# Mutating a minibinder against a DUF4163 protein

The target is a DUF4163 domain-containing protein from the Bacteroidota/Chlorobiota group.

Target sequence: MLRILTIILLLNGVCAFGQNVRIDTLHLPKGENSAQLPATDLKFPIIKTGNTTVEAMLNKDLKNRFTKNEFQDLPTDSTLLLWADNHIISLDFEVTYRKNGLLSLKISGEWCSAYCTSWTDYFTYSTSTGKYVSIDEIVDTTGKFREIVLADKSRQYEEQRQELKRMQLDKNSEVDEGTYNLALENYNDCDKSFELKTFALYPDHLEIIEKCYLPHVMQNLTPIIELKYKYKAIKKYLKMKN

Starting binder: GISRETRHRLLRLEYDLRKAGFSVEEIIAELREAAADNFDEDDPEDRREMADAIAQVLEPIPFPELREALRPLEQ

Computed backbone of the complex, before any changes:
């Protein structure tokens, strides 16, 4: 009787270890087209949940989303080596949230051909199921929170259009009328096409990601849109523990 | 490189084609045609310079799609 109770308690303790999330770093050598750069600059996250089935599902999904499903049947290291062989010069990651069975991280890279382009991808997972988590599972996106985000986004785009106009009127800037008109058209398109989808969890706030990409030659005119919401301020819309 | 006027023309063309729903591959093909008089496509250095000029006027795109779209120009 007592030994059976002891065994049951130990088994329950072992099950609790499955929620201990650790992030290992996969270091990748650069591909042939980038051989002149240091071999240790490329870092990719490997998620350890304590459950081998959950880990396998999570890490496979992460690799496939990051590489746009280009090499679905290959292991992560092989996929990333082939994917990076085309002028990737940096790759790094940051864990932004690791709490309450959720893992949020961002992966940033730099690709260079004639010009260098940086990008950042954002991912959130359930560490208990290994499944990708969409914004709709984090917060109610159909009601008042949506209205708050859209109003905030529209106000910031208007501020950015005003700044763009100031740059055009500044004789010391390189923003001529043609550049101004094209940037303004891109701002308007980005503003109109905004989708409440891309996000990152941080310890005390939710960030909604809005990125308005401009042509490489105009990247200095990229509008700055920041949509950050403290959990305390949006508590009634949240579907997650914070 | 290309003149400031040619760059502005390519920028406008890229924008108009993207708004019309053209794929990135179709846009690159139109930009190549529009820039043809500025480059000798039989000269490897000019082919690289044309790829660079086209890359300057594209908005950033996901790496796999950009890699595939630029491959024909770099041949």
């Amino acid at each position: 009787m007592l030994r059976i109770l002891t065994i049951i308690l130990l088994l329950n303790g072992v099950c609790a270890f499955g929620q201990n999330v650790r992030i290992d770093t996969l270091h990748l050598p650069k591909g042939e087209n980038s051989a002149q750069l240091p071999a240790t600059d490329l870092k990719f996250p490997i998620i350890k949940t304590g459950n081998t089935t959950v880990e396998a599902m999570l890490n496979k999904d992460l690799k496939n989303r990051f590489t746009k499903n280009e090499f679905q049947d290959l292991p992560t290291d092989s996929t990333l080596l082939l994917w990076a062989d085309n002028h990737i010069i940096s790759l790094d990651f940051e864990v932004t949230y690791r709490k309450n069975g959720l893992l949020s991280l961002k992966i940033s890279g730099e690709w260079c051909s004639a010009y260098c382009t940086s990008w950042t991808d954002y991912f959130t997972y359930s560490t208990s199921t290994g499944k990708y988590v969409s914004i709709d599972e984090i917060v109610d996106t159909t009601g008042k929170f949506r209205e708050i985000v859209l109003a905030d986004k529209s106000r910031q785009y208007e501020e950015q259009r005003q700044e763009l106009k100031r740059m055009q009127l500044d004789k010391n800037s390189e923003v001529d009328e043609g550049t101004y008109n094209l940037a303004l058209e891109n701002y308007n398109d980005c503003d109109k096409s905004f989708e409440l989808k891309t996000f990152a969890l941080y310890p005390d706030h939710l960030e909604i990601i809005e990125k308005c990409y401009l042509p490489h030659v105009m990247q200095n005119l990229t509008p700055i849109i920041e949509l950050k919401y403290k959990y305390k301020a949006i508590k009634k819309y949240l579907k997650m523990k914070n | 490189g290309i003149s400031r006027e040619t760059r502005h023309r390519l920028l406008r063309l890229e924008y108009d084609l993207r708004k019309a729903g053209f794929s990135v591959e179709e846009i690159i093909a139109e930009l190549r045609e529009a820039a043809a008089d500025n480059f000798d496509e039989d000269d490897p250095e000019d082919r690289r310079e044309m790829a660079d000029a086209i890359a300057q006027v594209l908005e950033p795109i996901p790496f796999p799609e950009l890699r595939e779209a630029l491959r024909p120009l770099e041949q």

All structures and binding outcomes here are computed predictions, not measurements.

## Step 1: Y15K

Q: What does Y15K, in the binder's first helix, do?

A: Predicted binding is essentially unchanged, so the starting design remains the incumbent. Tyrosine lies against target L182, E185 and N186 and hydrogen-bonds to D189. Lysine packs less, but its hydrogen bond to N186 and salt bridge with D189 may compensate.

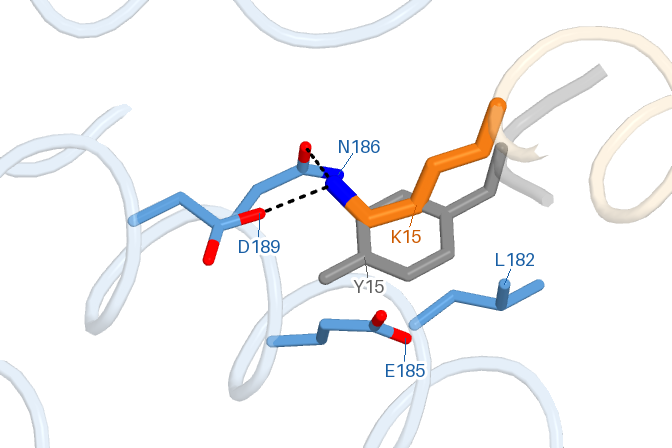
Y15K, with the old side chain gray, the new one orange, and target L182, E185, N186 and D189 blue. The close-ups each come from a single predicted structure, whose polar contacts are dashed; a bond that most other predictions lack is treated as absent in the text.

## Step 2: R12D and E59K

Q: How do two charge reversals, R12D in helix 1 and E59K in the loop after helix 3, fare?

A: Predicted binding is reduced, and both are discarded. The variant cannot be placed reliably. Turning binder R12's salt bridge with target E185 into a repulsion could contribute, but neither mutation is isolated.

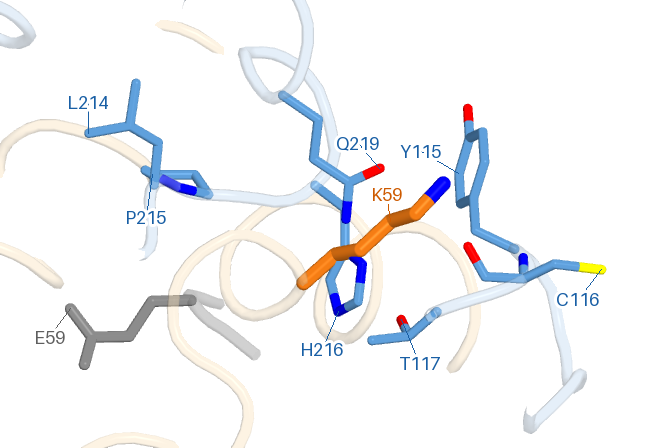
E59K, overlaid on the earlier pose, near target Y115, L214, P215 and H216.

## Step 3: E59T

Q: What follows from E59T, at the same loop position?

A: Predicted binding is much stronger, making this the incumbent. Glutamate only grazes target residues Y213 to H216, whereas threonine settles against Y213 and L214. A short, uncharged side chain probably suits this largely hydrophobic patch.

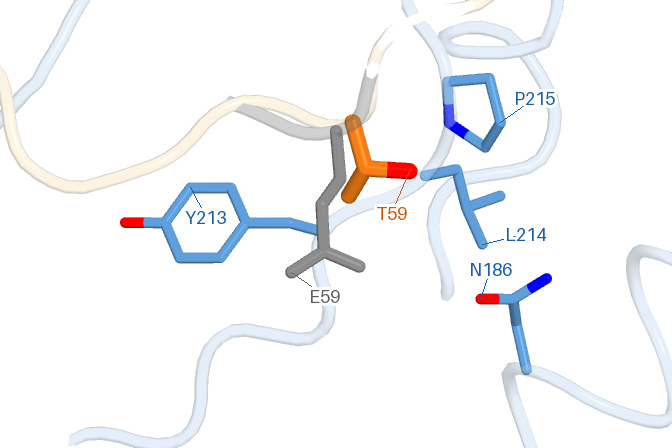
E59T beside target Y213, L214 and P215.

## Step 4: R7L and L11M

Q: How do R7L and L11M in helix 1 compare with the incumbent?

A: The pair underperforms in silico and is dropped. Binder R7 rests on target V217, which leucine scarcely reaches. Methionine preserves position 11's contacts with target L182, P215, V217 and M218, but binder Y15 loses its hold on target D189. Either loss might matter.

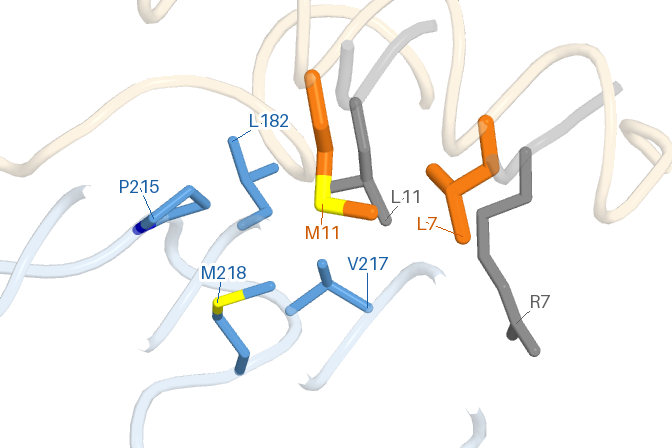
R7L and L11M with target L182, P215, V217 and M218.

## Step 5: Q56M, T59D and L66W

Q: What happens when Q56M in helix 3 joins T59D and L66W in the loop?

A: Predicted binding is far weaker, and none is kept. No dependable pose emerges. In the incumbent, Q56 makes backbone hydrogen bonds with target H216 and V217, and binder L66 touches target W111 and T117. Restoring a charge at 59 or adding bulk at 66 could be responsible.

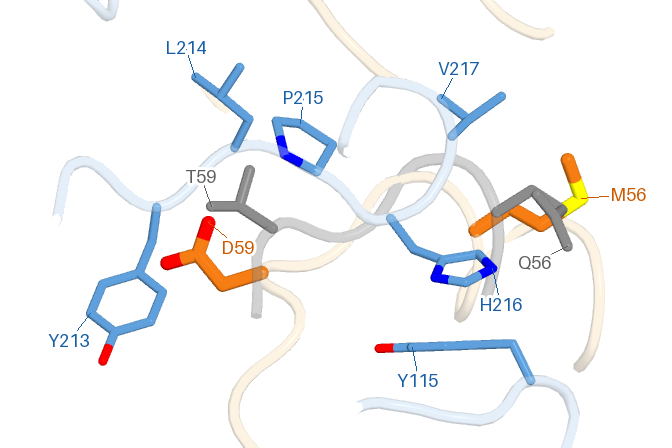
Q56M and T59D with target Y213, L214, H216 and V217.

## Step 6: R4H

Q: What is the effect of R4H, early in helix 1?

A: Predicted binding stays about level, and the binder retains R4. A hydrogen bond replaces the salt bridge to target D176, and binder H8 gains contact with target T179. The exchange seems roughly even.

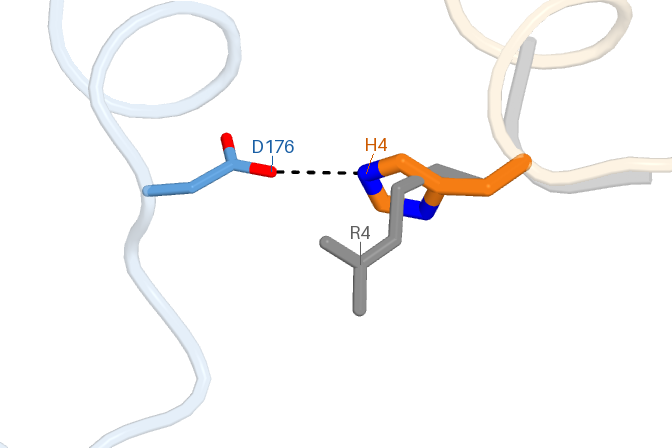
R4H next to target D176.

## Step 7: F63A and E65K

Q: How does the design respond to F63A and E65K in the loop?

A: Predicted binding hardly changes, so the incumbent stands. Phenylalanine contacts target W83, I88, W111 and W119, while alanine reaches only W119. Position 65 gives up a marginal contact with target K68. Despite its hydrophobic neighbours, the binder's ring appears dispensable.

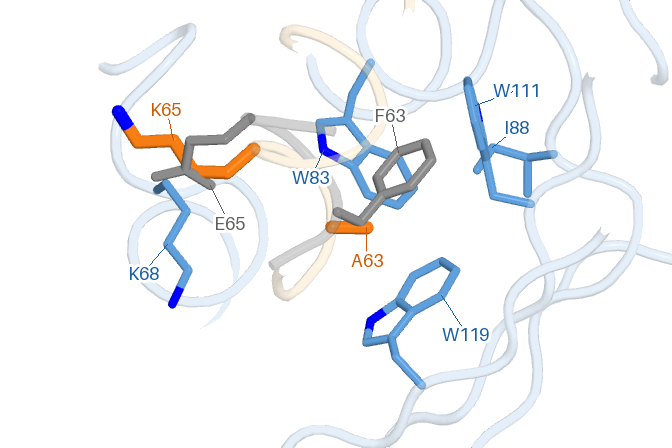
F63A and E65K among target K68, W83, I88, W111 and W119.

## Step 8: I61G and P62D

Q: What comes of the adjacent loop mutations I61G and P62D?

A: Together they are predicted to boost binding, and both carry forward. Neither residue at 61 steadily touches the target, but aspartate leans on target K68, which proline only brushes. The backbones of binder A55 and L58 gain hydrogen bonds to target H216. Added flexibility, a negative charge near lysine, or both may help.

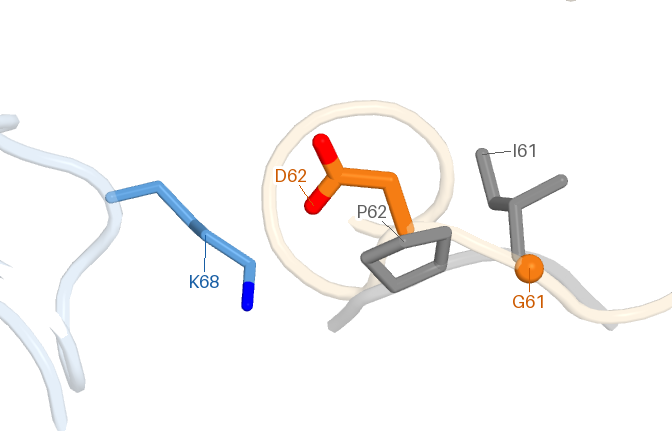
I61G and P62D with target K68.

## Step 9: L11A and F63P

Q: Where do L11A in helix 1 and F63P in the loop leave the design?

A: Predicted binding is sharply reduced, and the incumbent stays. Leucine nestles among target L182, P215, V217 and M218, whereas alanine merely skims L182. Proline retains only target W119. Since step 7 tolerates a similar loss at 63, L11A is the likelier cause, though it is not tested alone.

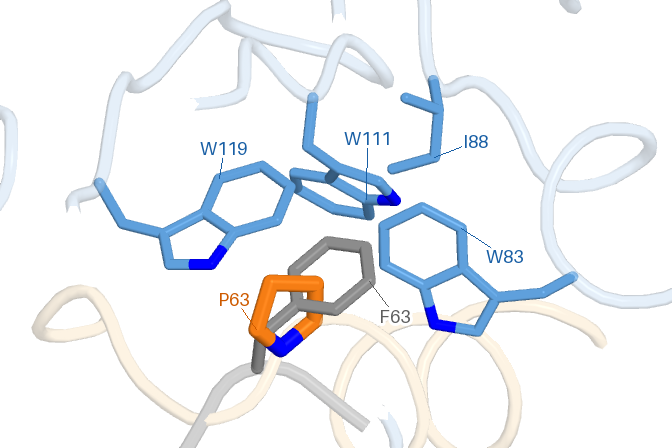
F63P with target W83, I88, W111 and W119.

## Step 10: T59E and D62P

Q: What results from T59E and D62P, which restore two starting loop residues?

A: The pair is predicted to diminish binding greatly and is rejected. Position 59 keeps target Y213 but loses L214, position 62 nearly releases target K68, and the hydrogen bonds gained in step 8 disappear. This agrees with step 3's preference for threonine, although proline may share the cost.

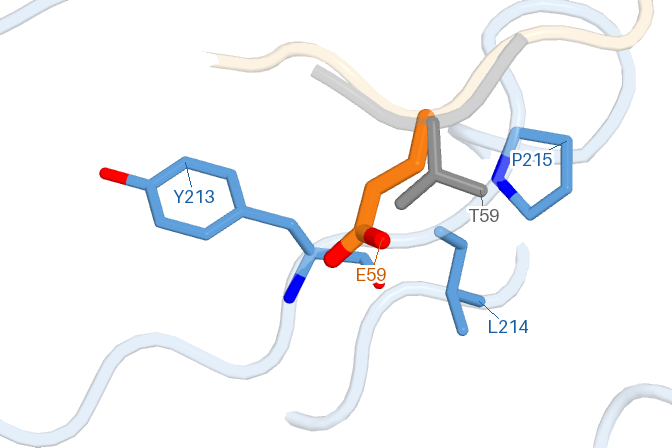
T59E beside target Y213, L214 and P215.

## Step 11: F63Y

Q: What does F63Y, adding a hydroxyl in the loop, do?

A: Predicted binding is much the same, so the binder keeps F63. Tyrosine still meets target W83, I88 and W111, though not W119. The hydroxyl forms no evident hydrogen bond, and the position again looks tolerant.

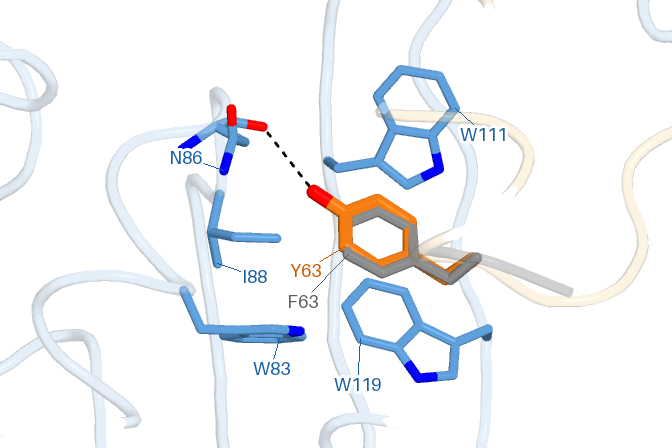
F63Y among target W83, I88, W111 and W119.

## Step 12: F63P, L66R and R71E

Q: How do F63P and L66R in the loop perform with R71E in helix 4?

A: Predicted binding is roughly unchanged, and none is adopted. Proline keeps target W111 and W119 but loses W83 and I88. Arginine at 66 largely gives up leucine's contact with target W111, and position 71 loses its hydrogen bond to target N86. The contacts do not explain why these losses cost so little.

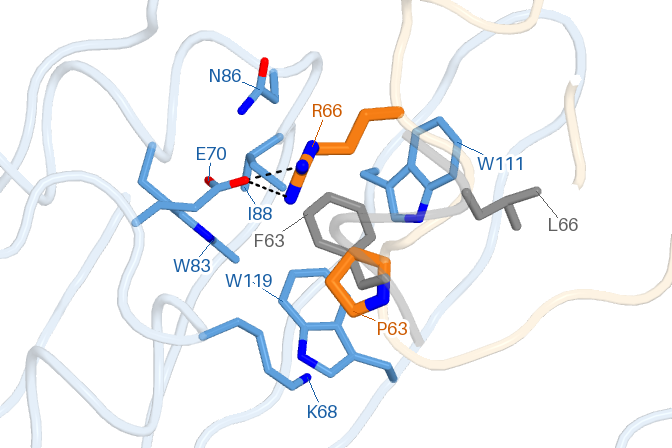
F63P and L66R with target E70, W83, W111 and W119.

## Step 13: Y15V, R67V and R71N

Q: What is the outcome of Y15V in helix 1 with R67V and R71N in helix 4?

A: The variant underperforms heavily in silico and is set aside. Valine at 15 hardly reaches target L182, E185 and N186 and lacks tyrosine's hydrogen bond to D189. Position 67 trades bonds with target E70 and the W83 backbone for contact with W111, while 71 loses its bond to target N86. Given the tolerance for Y15K, reach at 15 may matter, but the effects cannot be separated.

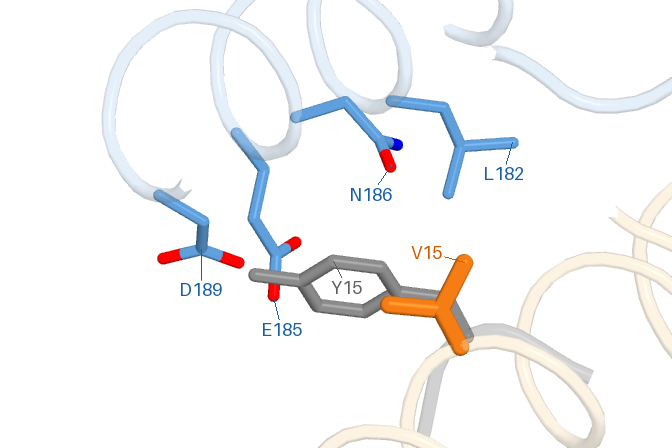
Y15V facing target L182, E185, N186 and D189.

## Step 14: E25A, R32A and L66R

Q: How do E25A and R32A in helix 2 fare alongside L66R in the loop?

A: Predicted binding is improved, and all three enter the incumbent. Positions 25 and 32 have no stable target contact before or after. Position 66 switches from target W111 to a salt bridge with target E70, while binder D62 moves from target K68 to hydrogen-bond with Y213. The bridge plausibly helps, but L66R does not form it in step 12, so context or the alanines may matter.

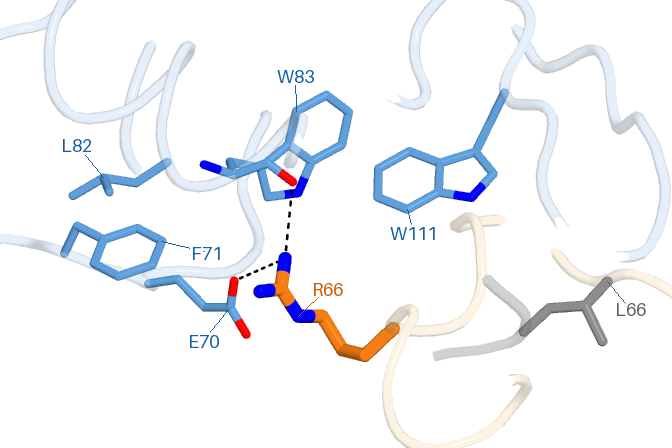
L66R near target E70, W83 and W111, with the earlier binder overlaid on the variant's pose.

## Step 15: R18K and R67E

Q: What do R18K in helix 1 and R67E in helix 4 produce?

A: Predicted binding is weaker, so both arginines stay. The shorter lysine loses the hydrogen bond to target N186. Glutamate keeps arginine's partner, target H87, and adds S113 and W111, but binder D62 separates from target Y213. The losses may outweigh the gains.

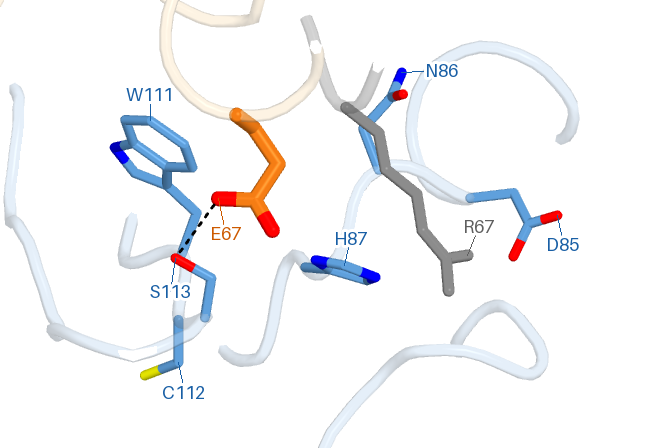
R67E beside target H87, W111 and S113.

## The resulting binder

The best design comes from step 14 and carries E25A, R32A, E59T, I61G, P62D and L66R. Its interface is confidently modelled, and its predicted binding is far stronger than the starting design's.

Final binder: GISRETRHRLLRLEYDLRKAGFSVAEIIAELAEAAADNFDEDDPEDRREMADAIAQVLTPGDFPERREALRPLEQ

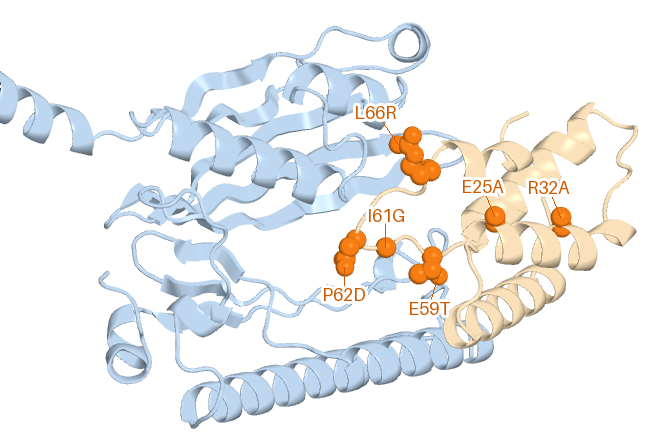
The final complex, with the target pale blue, the binder pale orange and the mutated side chains as orange spheres.

## What this target wants

Along binder helix 1, the predictions favor leucine at 11 against the target's hydrophobic L182, P215, V217 and M218, and a long side chain at 15 that can bond to target D189. Around them, binder R4, R12 and K19 pair with target D176, E185 and D189, respectively. Arginines at 7 and 18 reach target V217 and N186.

Further along, they favor backbone pairing of binder Q56 and L58 with target H216 and, most clearly, a small, neutral threonine at 59. Glycine at 61 with aspartate at 62 is favored as a pair, and arginine at 66 in a setting where it reaches target E70. Position 63 appears permissive.

The predictions disfavor charge at 59, short side chains at 11 or 15, and replacing the arginines at 7, 12, 18 or 67, though most of these cautions rest on combined mutations.